Engineer: Which surface does this minibinder cover? The target is an Asp23/Gls24 family envelope stress response protein from Agrococcus.

Target sequence: MTEGQQRVECGGRTSISARSLHAIATRLASEAARTRDSDVSLNLSDDNGLLRAAVRLPLAVAPLGQPVMERAHGIRTAITEGMQRFADRAVSAVDVRFEGVNLPQERRVR

Starting binder: NIYIKPPSPFYFPEDSSIEEQIEILKEIKKFLEKVKKKVKDKEIRKLLIKQIKQIDKEIEKLENQ

This is the structural model for those sequences.
């Protein structure tokens, strides 16, 4: 007798909404780039069951900034690993576009 | 922060070739030089100079592969 487990549709295909996926990916990108969520423009699309992410965000110029290629790689890695970990979604590609340069504001000295 | 928008985004495709990476870095360098001409704050100019030198080192590494 093996009827002890009922697999009802209530949990059969649990999916995170497109809005939630977008919010998760945006947060991952902004944290990796050390920028605000509002500075990130992100598009998610379907690639045969995998996610493709197109990310546009500013390039920040800071005293301890990393090389540009390392930043692009870091953003890719954060989205790829984070979407798998937090949303259980595999990512096939992350396109990173730096649109603009953020400079630090002048600090007032007393 | 001060945001300055270039004419087009600096695109890093996942499978870019070494030559494409070098061209993108050169475009970023050109844009930062342009930004540097407009910025008068000495400390911000020092940061821009440092970033430009770092980009030159990135390009040099790629050219030596």
């Amino acid at each position: 007798m093996t009827e002890g487990q009922q697999r009802v549709e209530c949990g059969g295909r649990t999916s995170i909404s497109a809005r939630s996926l977008h919010a998760i990916a945006t947060r991952l990108a902004s944290e990796a780039a050390r920028t605000r969520d509002s500075d990130v423009s992100l598009n998610l699309s379907d690639d045969n069951g995998l996610l493709r992410a197109a990310v546009r965000l500013p390039l920040a110029v800071a005293p301890l900034g990393q090389p540009v290629m390392e930043r692009a790689h870091g953003i890719r890695t954060a989205i790829t690993e984070g979407m798998q970990r937090f949303a259980d979604r595999a990512v096939s590609a992350v396109d990173v576009r730096f649109e603009g340069v953020n400079l630090p504001q002048e600090r007032r000295v007393r | 922060n001060i945001y300055i928008k270039p004419p087009s985004p600096f695109y890093f495709p996942e499978d870019s070739s070494i030559e494409e990476q070098i061209e993108i870095l050169k475009e970023i360098k050109k844009f930062l030089e342009k930004v540097k001409k407009k910025v008068k704050d000495k400390e911000i100019r020092k940061l821009l100079i440092k970033q430009i030198k770092q980009i030159d080192k990135e390009i040099e590494k790629l050219e030596n592969q």

Analyst: It covers the target's strand from Ala93 to Leu103, a neighbouring helix bearing Val68 and Met69, and the loop before that helix. Two short binder strands pair with the target strand, and two binder helices lie alongside. All structures and binding outcomes here are computed, not measured. Each trial mutates the best binder so far, the baseline, and the contact partners named are target residues.

Engineer: The first trial is p.Pro6Ala, in a binder loop resting on Glu99 and Gly100. How does it change affinity?

Analyst: Predicted affinity rises sharply, and this becomes the baseline. Ala6 makes a backbone hydrogen bond with Glu99. Proline has no backbone NH to donate, so alanine probably extends the strand pairing while keeping the chain fairly restrained.

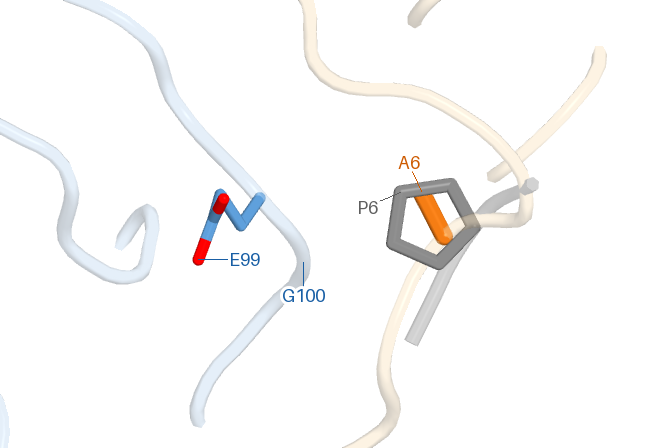
The p.Pro6Ala site beside target Glu99 and Gly100, with the old side chain gray, the new one orange and target residues blue. Here and below, any dashes link polar atoms that lie close in one sampled model; a bond that most other predictions lack is treated as absent in the text.

Engineer: In the binder's second helix, Leu47 touches Pro63 and Pro104, Leu48 touches Val61 and Leu103, and Glu58 lies against Pro67 and Val68, hydrogen bonding to the backbone of Val68 and Met69. Is binding gained or reduced with p.Leu47Met, p.Leu48Tyr and p.Glu58Leu?

Analyst: Greatly reduced in the prediction, so the baseline stays. The variant finds no reliable placement on the target. Leucine cannot replace glutamate's hydrogen bonds at the start of the target helix, and tyrosine may be too bulky, but their effects cannot be separated.

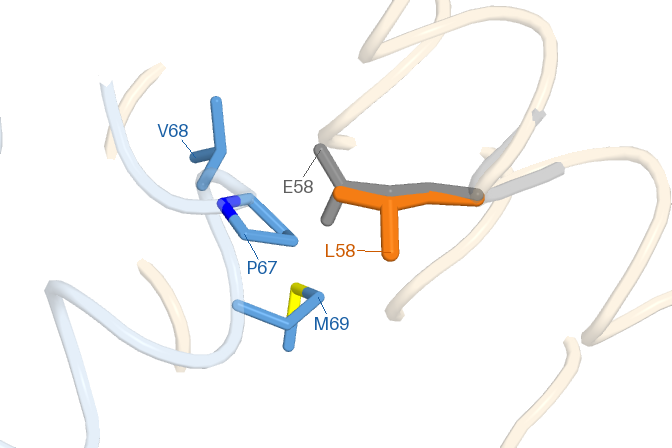
The p.Glu58Leu site, overlaid on the earlier design's pose, with target Pro67, Val68 and Met69.

Engineer: Ile44, in the same helix, leans on Leu103. Would p.Ile44Val compromise the binder's hold?

Analyst: Unlikely; the predicted hold is about the same, and isoleucine stays. Valine still reaches Leu103, so the extra carbon seems dispensable.

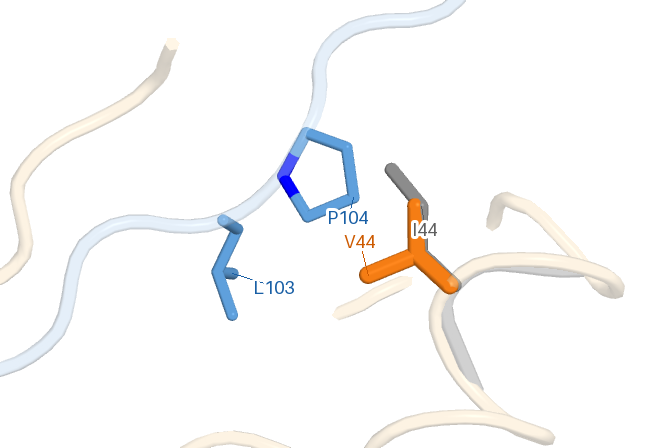
The p.Ile44Val site with target Leu103 and Pro104.

Engineer: Tyr11, on the binder's second strand, lies across Asp95 and Arg97 and hydrogen bonds to Asp95. What does p.Tyr11Trp do to affinity?

Analyst: Expected affinity hardly moves, so the mutation is not kept. Tryptophan makes the same contacts, probably because it too combines a flat ring with a hydrogen bond donor.

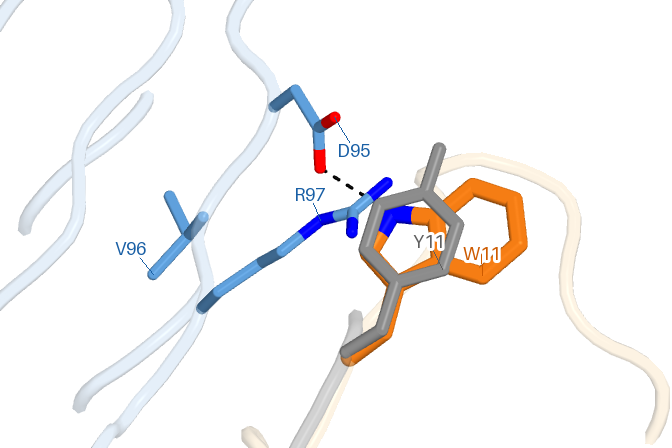
The p.Tyr11Trp site with target Asp95, Val96 and Arg97.

Engineer: On the first strand, Tyr3 touches Pro58 and Gly100 and hydrogen bonds to the Glu99 backbone. Does p.Tyr3Phe gain or lose binding?

Analyst: It gains predicted binding and joins the baseline. The hydrogen bond is gone, and the ring sits against Pro58, Glu99 and Gly100. Nonpolar packing may be worth more here than a hydroxyl that must shed water to bind.

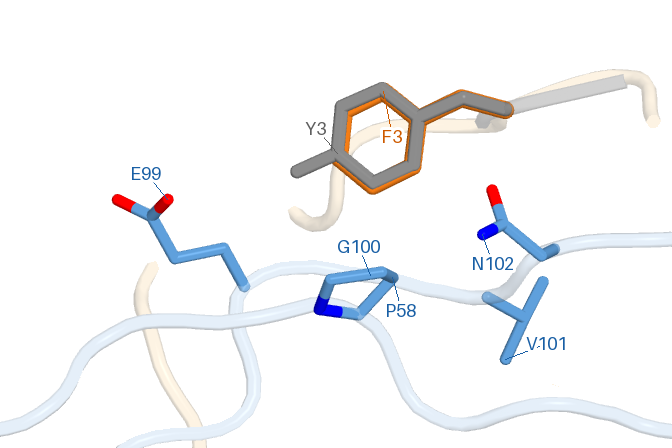
The p.Tyr3Phe site with target Pro58 and Glu99 through Asn102.

Engineer: Gln51, in the second helix, hydrogen bonds to Arg71. Would p.Gln51Leu loosen the grip?

Analyst: Probably not; the modelled grip is about equal, and glutamine remains. Leucine trades that bond for contact with Val61 and Leu64, while binder Leu47 shifts from Pro63 toward Val61. The polar loss and hydrophobic gain may cancel.

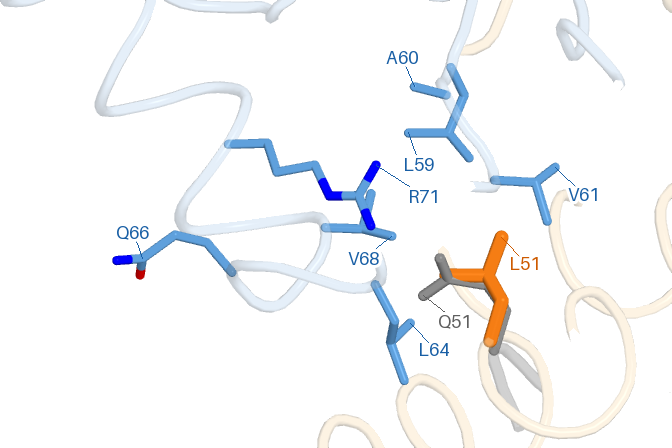
The p.Gln51Leu site with nearby target residues, including Val61, Leu64 and Arg71.

Engineer: Ile4, on the first strand, pairs its backbone with Val101 and touches Leu103. Ile44 also touches Leu103, while its helix neighbour Glu43 has no lasting partner. How do p.Ile4Pro, p.Glu43Val and p.Ile44Leu change affinity?

Analyst: They lower predicted affinity steeply and are discarded. Val43 reaches Glu106, and Leu44 touches Leu103, Pro104 and Glu106. But Pro4 only grazes Gly100, and backbone pairing with both Val101 and Leu103 disappears. Disruption of the strand is the likeliest cause, though proline is not tested alone.

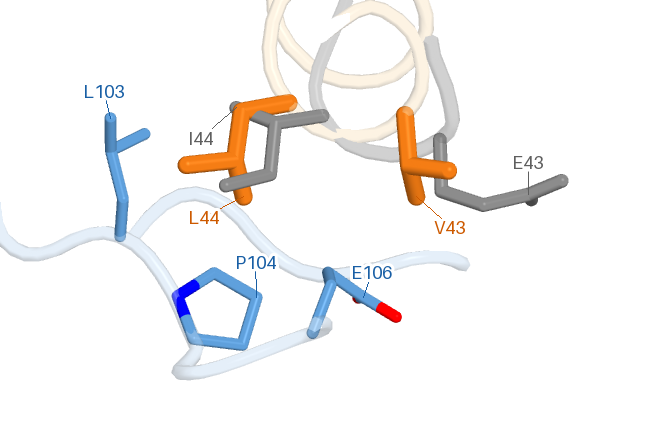
The p.Ile44Leu and p.Glu43Val sites with target Leu103, Pro104 and Glu106.

Engineer: Ile4 again holds Val101 and Leu103, loop residue Pro9 rests on Arg97, and Phe31 in the first helix covers Gly100 and Val101. Is binding gained or reduced with p.Ile4Leu, p.Pro9Ser and p.Phe31Val?

Analyst: Modelled binding is much reduced, and none is retained. Ser9 hydrogen bonds to Arg97, but Leu4 and Val31 scarcely reach Val101, and binder residues 4 and 6 lose their backbone bonds. The smaller side chain at 31 may leave the strand unsupported, although any of the three could contribute.

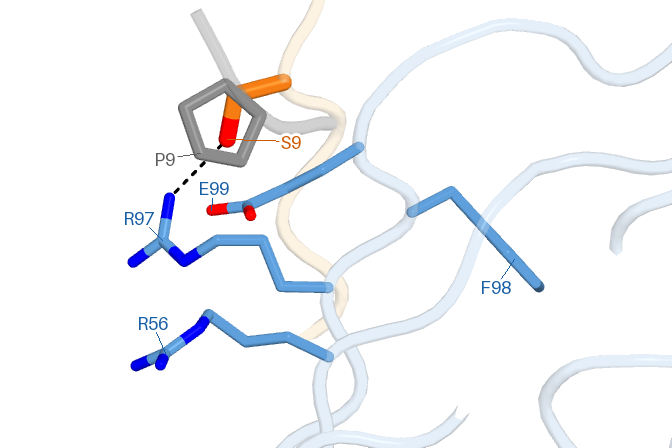
The p.Pro9Ser site with target Arg56, Arg97, Phe98 and Glu99.

Engineer: Phe10, on the second strand, meets target Phe98 through both backbone pairing and packing. Would p.Phe10Tyr compromise the hold?

Analyst: Yes, the predicted hold weakens, so phenylalanine stays. Tyrosine keeps both interactions, and binder Glu14 trades its Val94 bond for contact with Arg76. These contacts don't clearly explain the loss; perhaps added polarity suits this hydrophobic spot poorly.

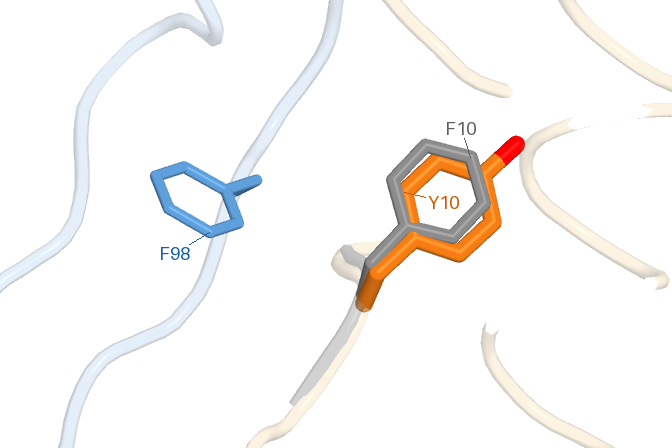
The p.Phe10Tyr site with target Phe98.

Engineer: Glu43 makes no consistent contact with the target. How does p.Glu43His affect affinity?

Analyst: It probably leaves it unchanged, and the baseline stands. Histidine finds no stable partner either, suggesting this position contributes little.

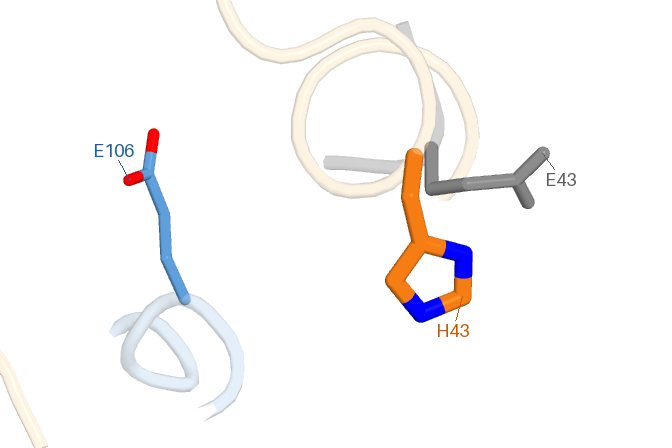
The p.Glu43His site with target Glu106.

Engineer: Back to Ile4, paired with Val101 and touching Leu103. Is binding gained or reduced with p.Ile4Met?

Analyst: Neither, by the prediction, so isoleucine stays. Methionine preserves the backbone bond and lies against both Val101 and Leu103. The position seems to accept another hydrophobic side chain provided the pairing survives.

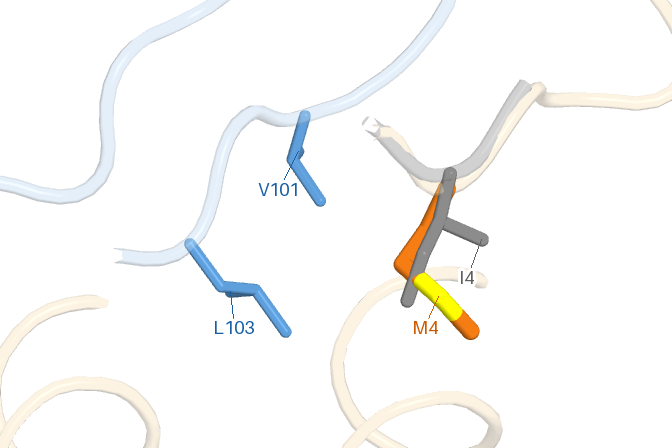
The p.Ile4Met site with target Val101 and Leu103.

Engineer: Phe10 still pairs with and presses against target Phe98. Would p.Phe10His weaken the hold?

Analyst: Yes, the computed hold is far weaker, and the mutation is dropped. Histidine keeps the pairing and adds a hydrogen bond to the Phe98 backbone, but the packing is lost. Together with the tyrosine result, this suggests a need for a nonpolar ring.

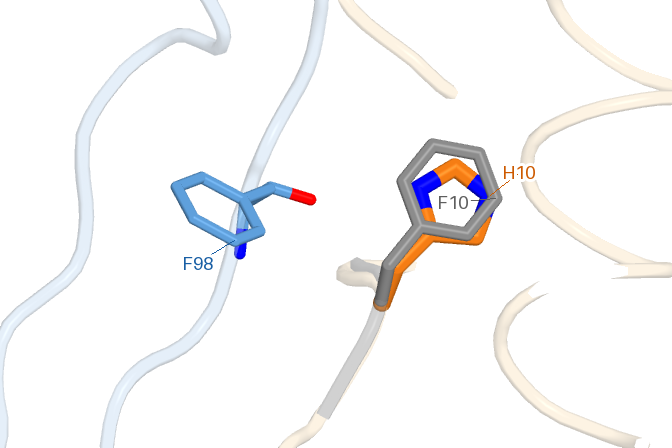
The p.Phe10His site with target Phe98.

Engineer: Lys5, on the first strand, brushes Glu99 and Gly100. Loop residue Asp41 sits near the like-charged Glu106, and Ile44 touches Leu103. How do p.Lys5Phe, p.Asp41Asn and p.Ile44Thr change affinity?

Analyst: Predicted affinity falls, so the baseline holds. Phe5 settles on Glu99, Asn41 removes the charge repulsion, and Thr44 still meets Leu103, while binder Glu58 loses its bond to Met69. A polar threonine against leucine may be costly, but no mutation is isolated.

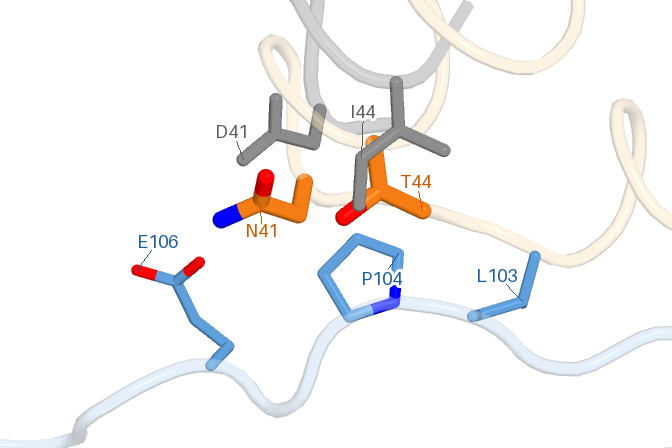
The p.Ile44Thr and p.Asp41Asn sites with target Leu103, Pro104 and Glu106.

Engineer: Lys5 only skims Glu99 and Gly100, loop residue Glu14 hydrogen bonds to the Val94 backbone, and Glu33 in the first helix has no regular partner. Is binding gained or reduced with p.Lys5Pro, p.Glu14His and p.Glu33Lys?

Analyst: Gained, in the prediction, and all three enter the baseline. His14 touches Ala93 and hydrogen bonds to Asp95 through both backbone and side chain. Pro5 remains peripheral, Lys33 makes no lasting contact, and some packing by binder Phe31, Leu32 and Leu48 is lost. Replacing an acid near Asp95 with a hydrogen bond donor plausibly helps, but the credit belongs to the set.

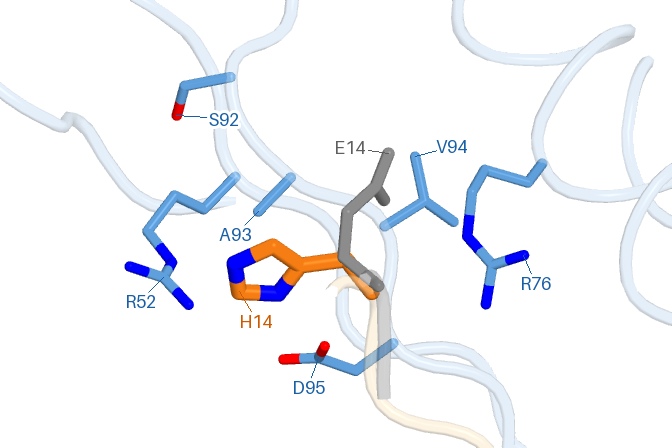
The p.Glu14His site with target Arg52, Arg76 and Ser92 through Asp95.

Engineer: Ile2, on the first strand, pairs with Leu103 and touches Gln105. Ala6 pairs with Glu99, and His14 engages Ala93 and Asp95. Would p.Ile2Asn, p.Ala6Gly and p.His14Glu compromise the hold?

Analyst: Yes, severely in the model, so none is kept. Asn2 preserves its contacts, but Gly6 loses the Glu99 bond, Glu14 leaves Asp95 for Val94 and Arg76, and binder Pro13 loses its backbone bond to Arg76. Glycine's flexibility and the returning acid may both hurt, in unknown shares.

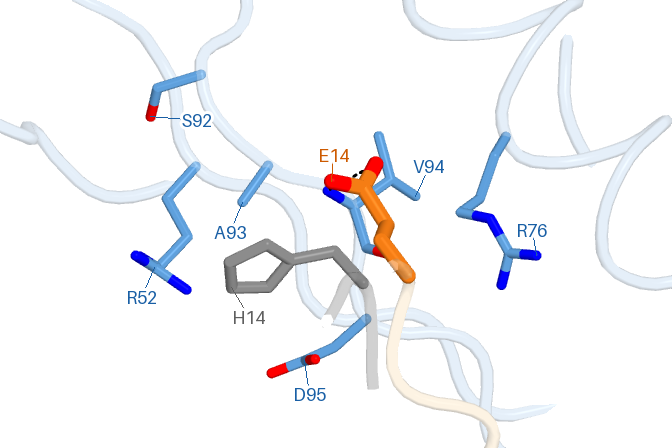
The p.His14Glu site with target Arg52, Arg76 and Ser92 through Asp95.

Engineer: Leu25, in the first helix, rests on Val68 and Met69. How does p.Leu25Arg change affinity?

Analyst: It probably lowers it, and leucine stays. Arginine keeps Met69 but loses Val68, and its charge is likely a poor match for this hydrophobic patch.

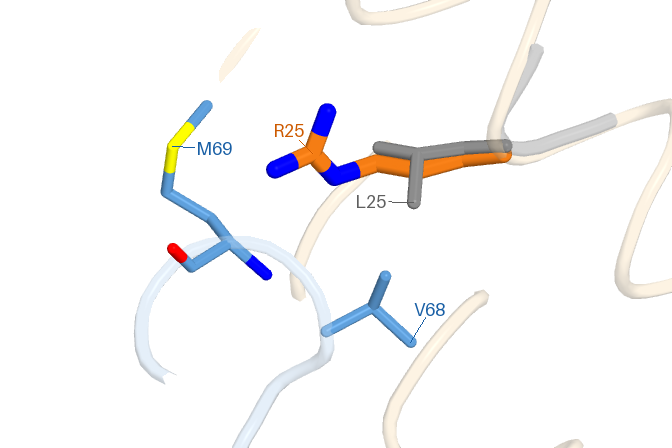
The p.Leu25Arg site with target Val68 and Met69.

Engineer: Which design is best overall?

Analyst: The one carrying p.Tyr3Phe, p.Lys5Pro, p.Pro6Ala, p.Glu14His and p.Glu33Lys. It is predicted to bind far better than the start, with a confidently modelled interface.

Final binder: NIFIPAPSPFYFPHDSSIEEQIEILKEIKKFLKKVKKKVKDKEIRKLLIKQIKQIDKEIEKLENQ

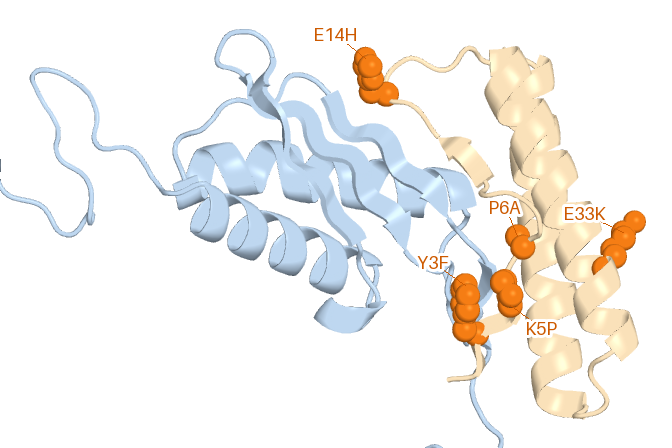
The whole final complex, with the target pale blue, the binder pale orange and side chains that differ from the start as orange spheres.

Engineer: So what does this target want from a binder?

Analyst: The predictions favor backbone pairing along the target strand, with binder residues 2, 4, 6, 10 and 12 meeting Leu103, Val101, Glu99, Phe98 and Val96. On the binder, they favor phenylalanine at 3 and 10, isoleucine or methionine at 4, alanine at 6, tyrosine or tryptophan at 11, and isoleucine or valine at 44. Leu25 and the untested Phe12 cover target Val68 and Met69. With less certainty, because they change only in combinations, they also favor histidine at 14, a large ring at 31, leucine at 48 and glutamate at 58.

Avoid polar rings at 10, arginine at 25, proline at 6, and combinations that break the pairing, such as those containing proline at 4 or glycine at 6. An added side-chain hydrogen bond does not appear to repay lost strand pairing or hydrophobic packing against target Phe98.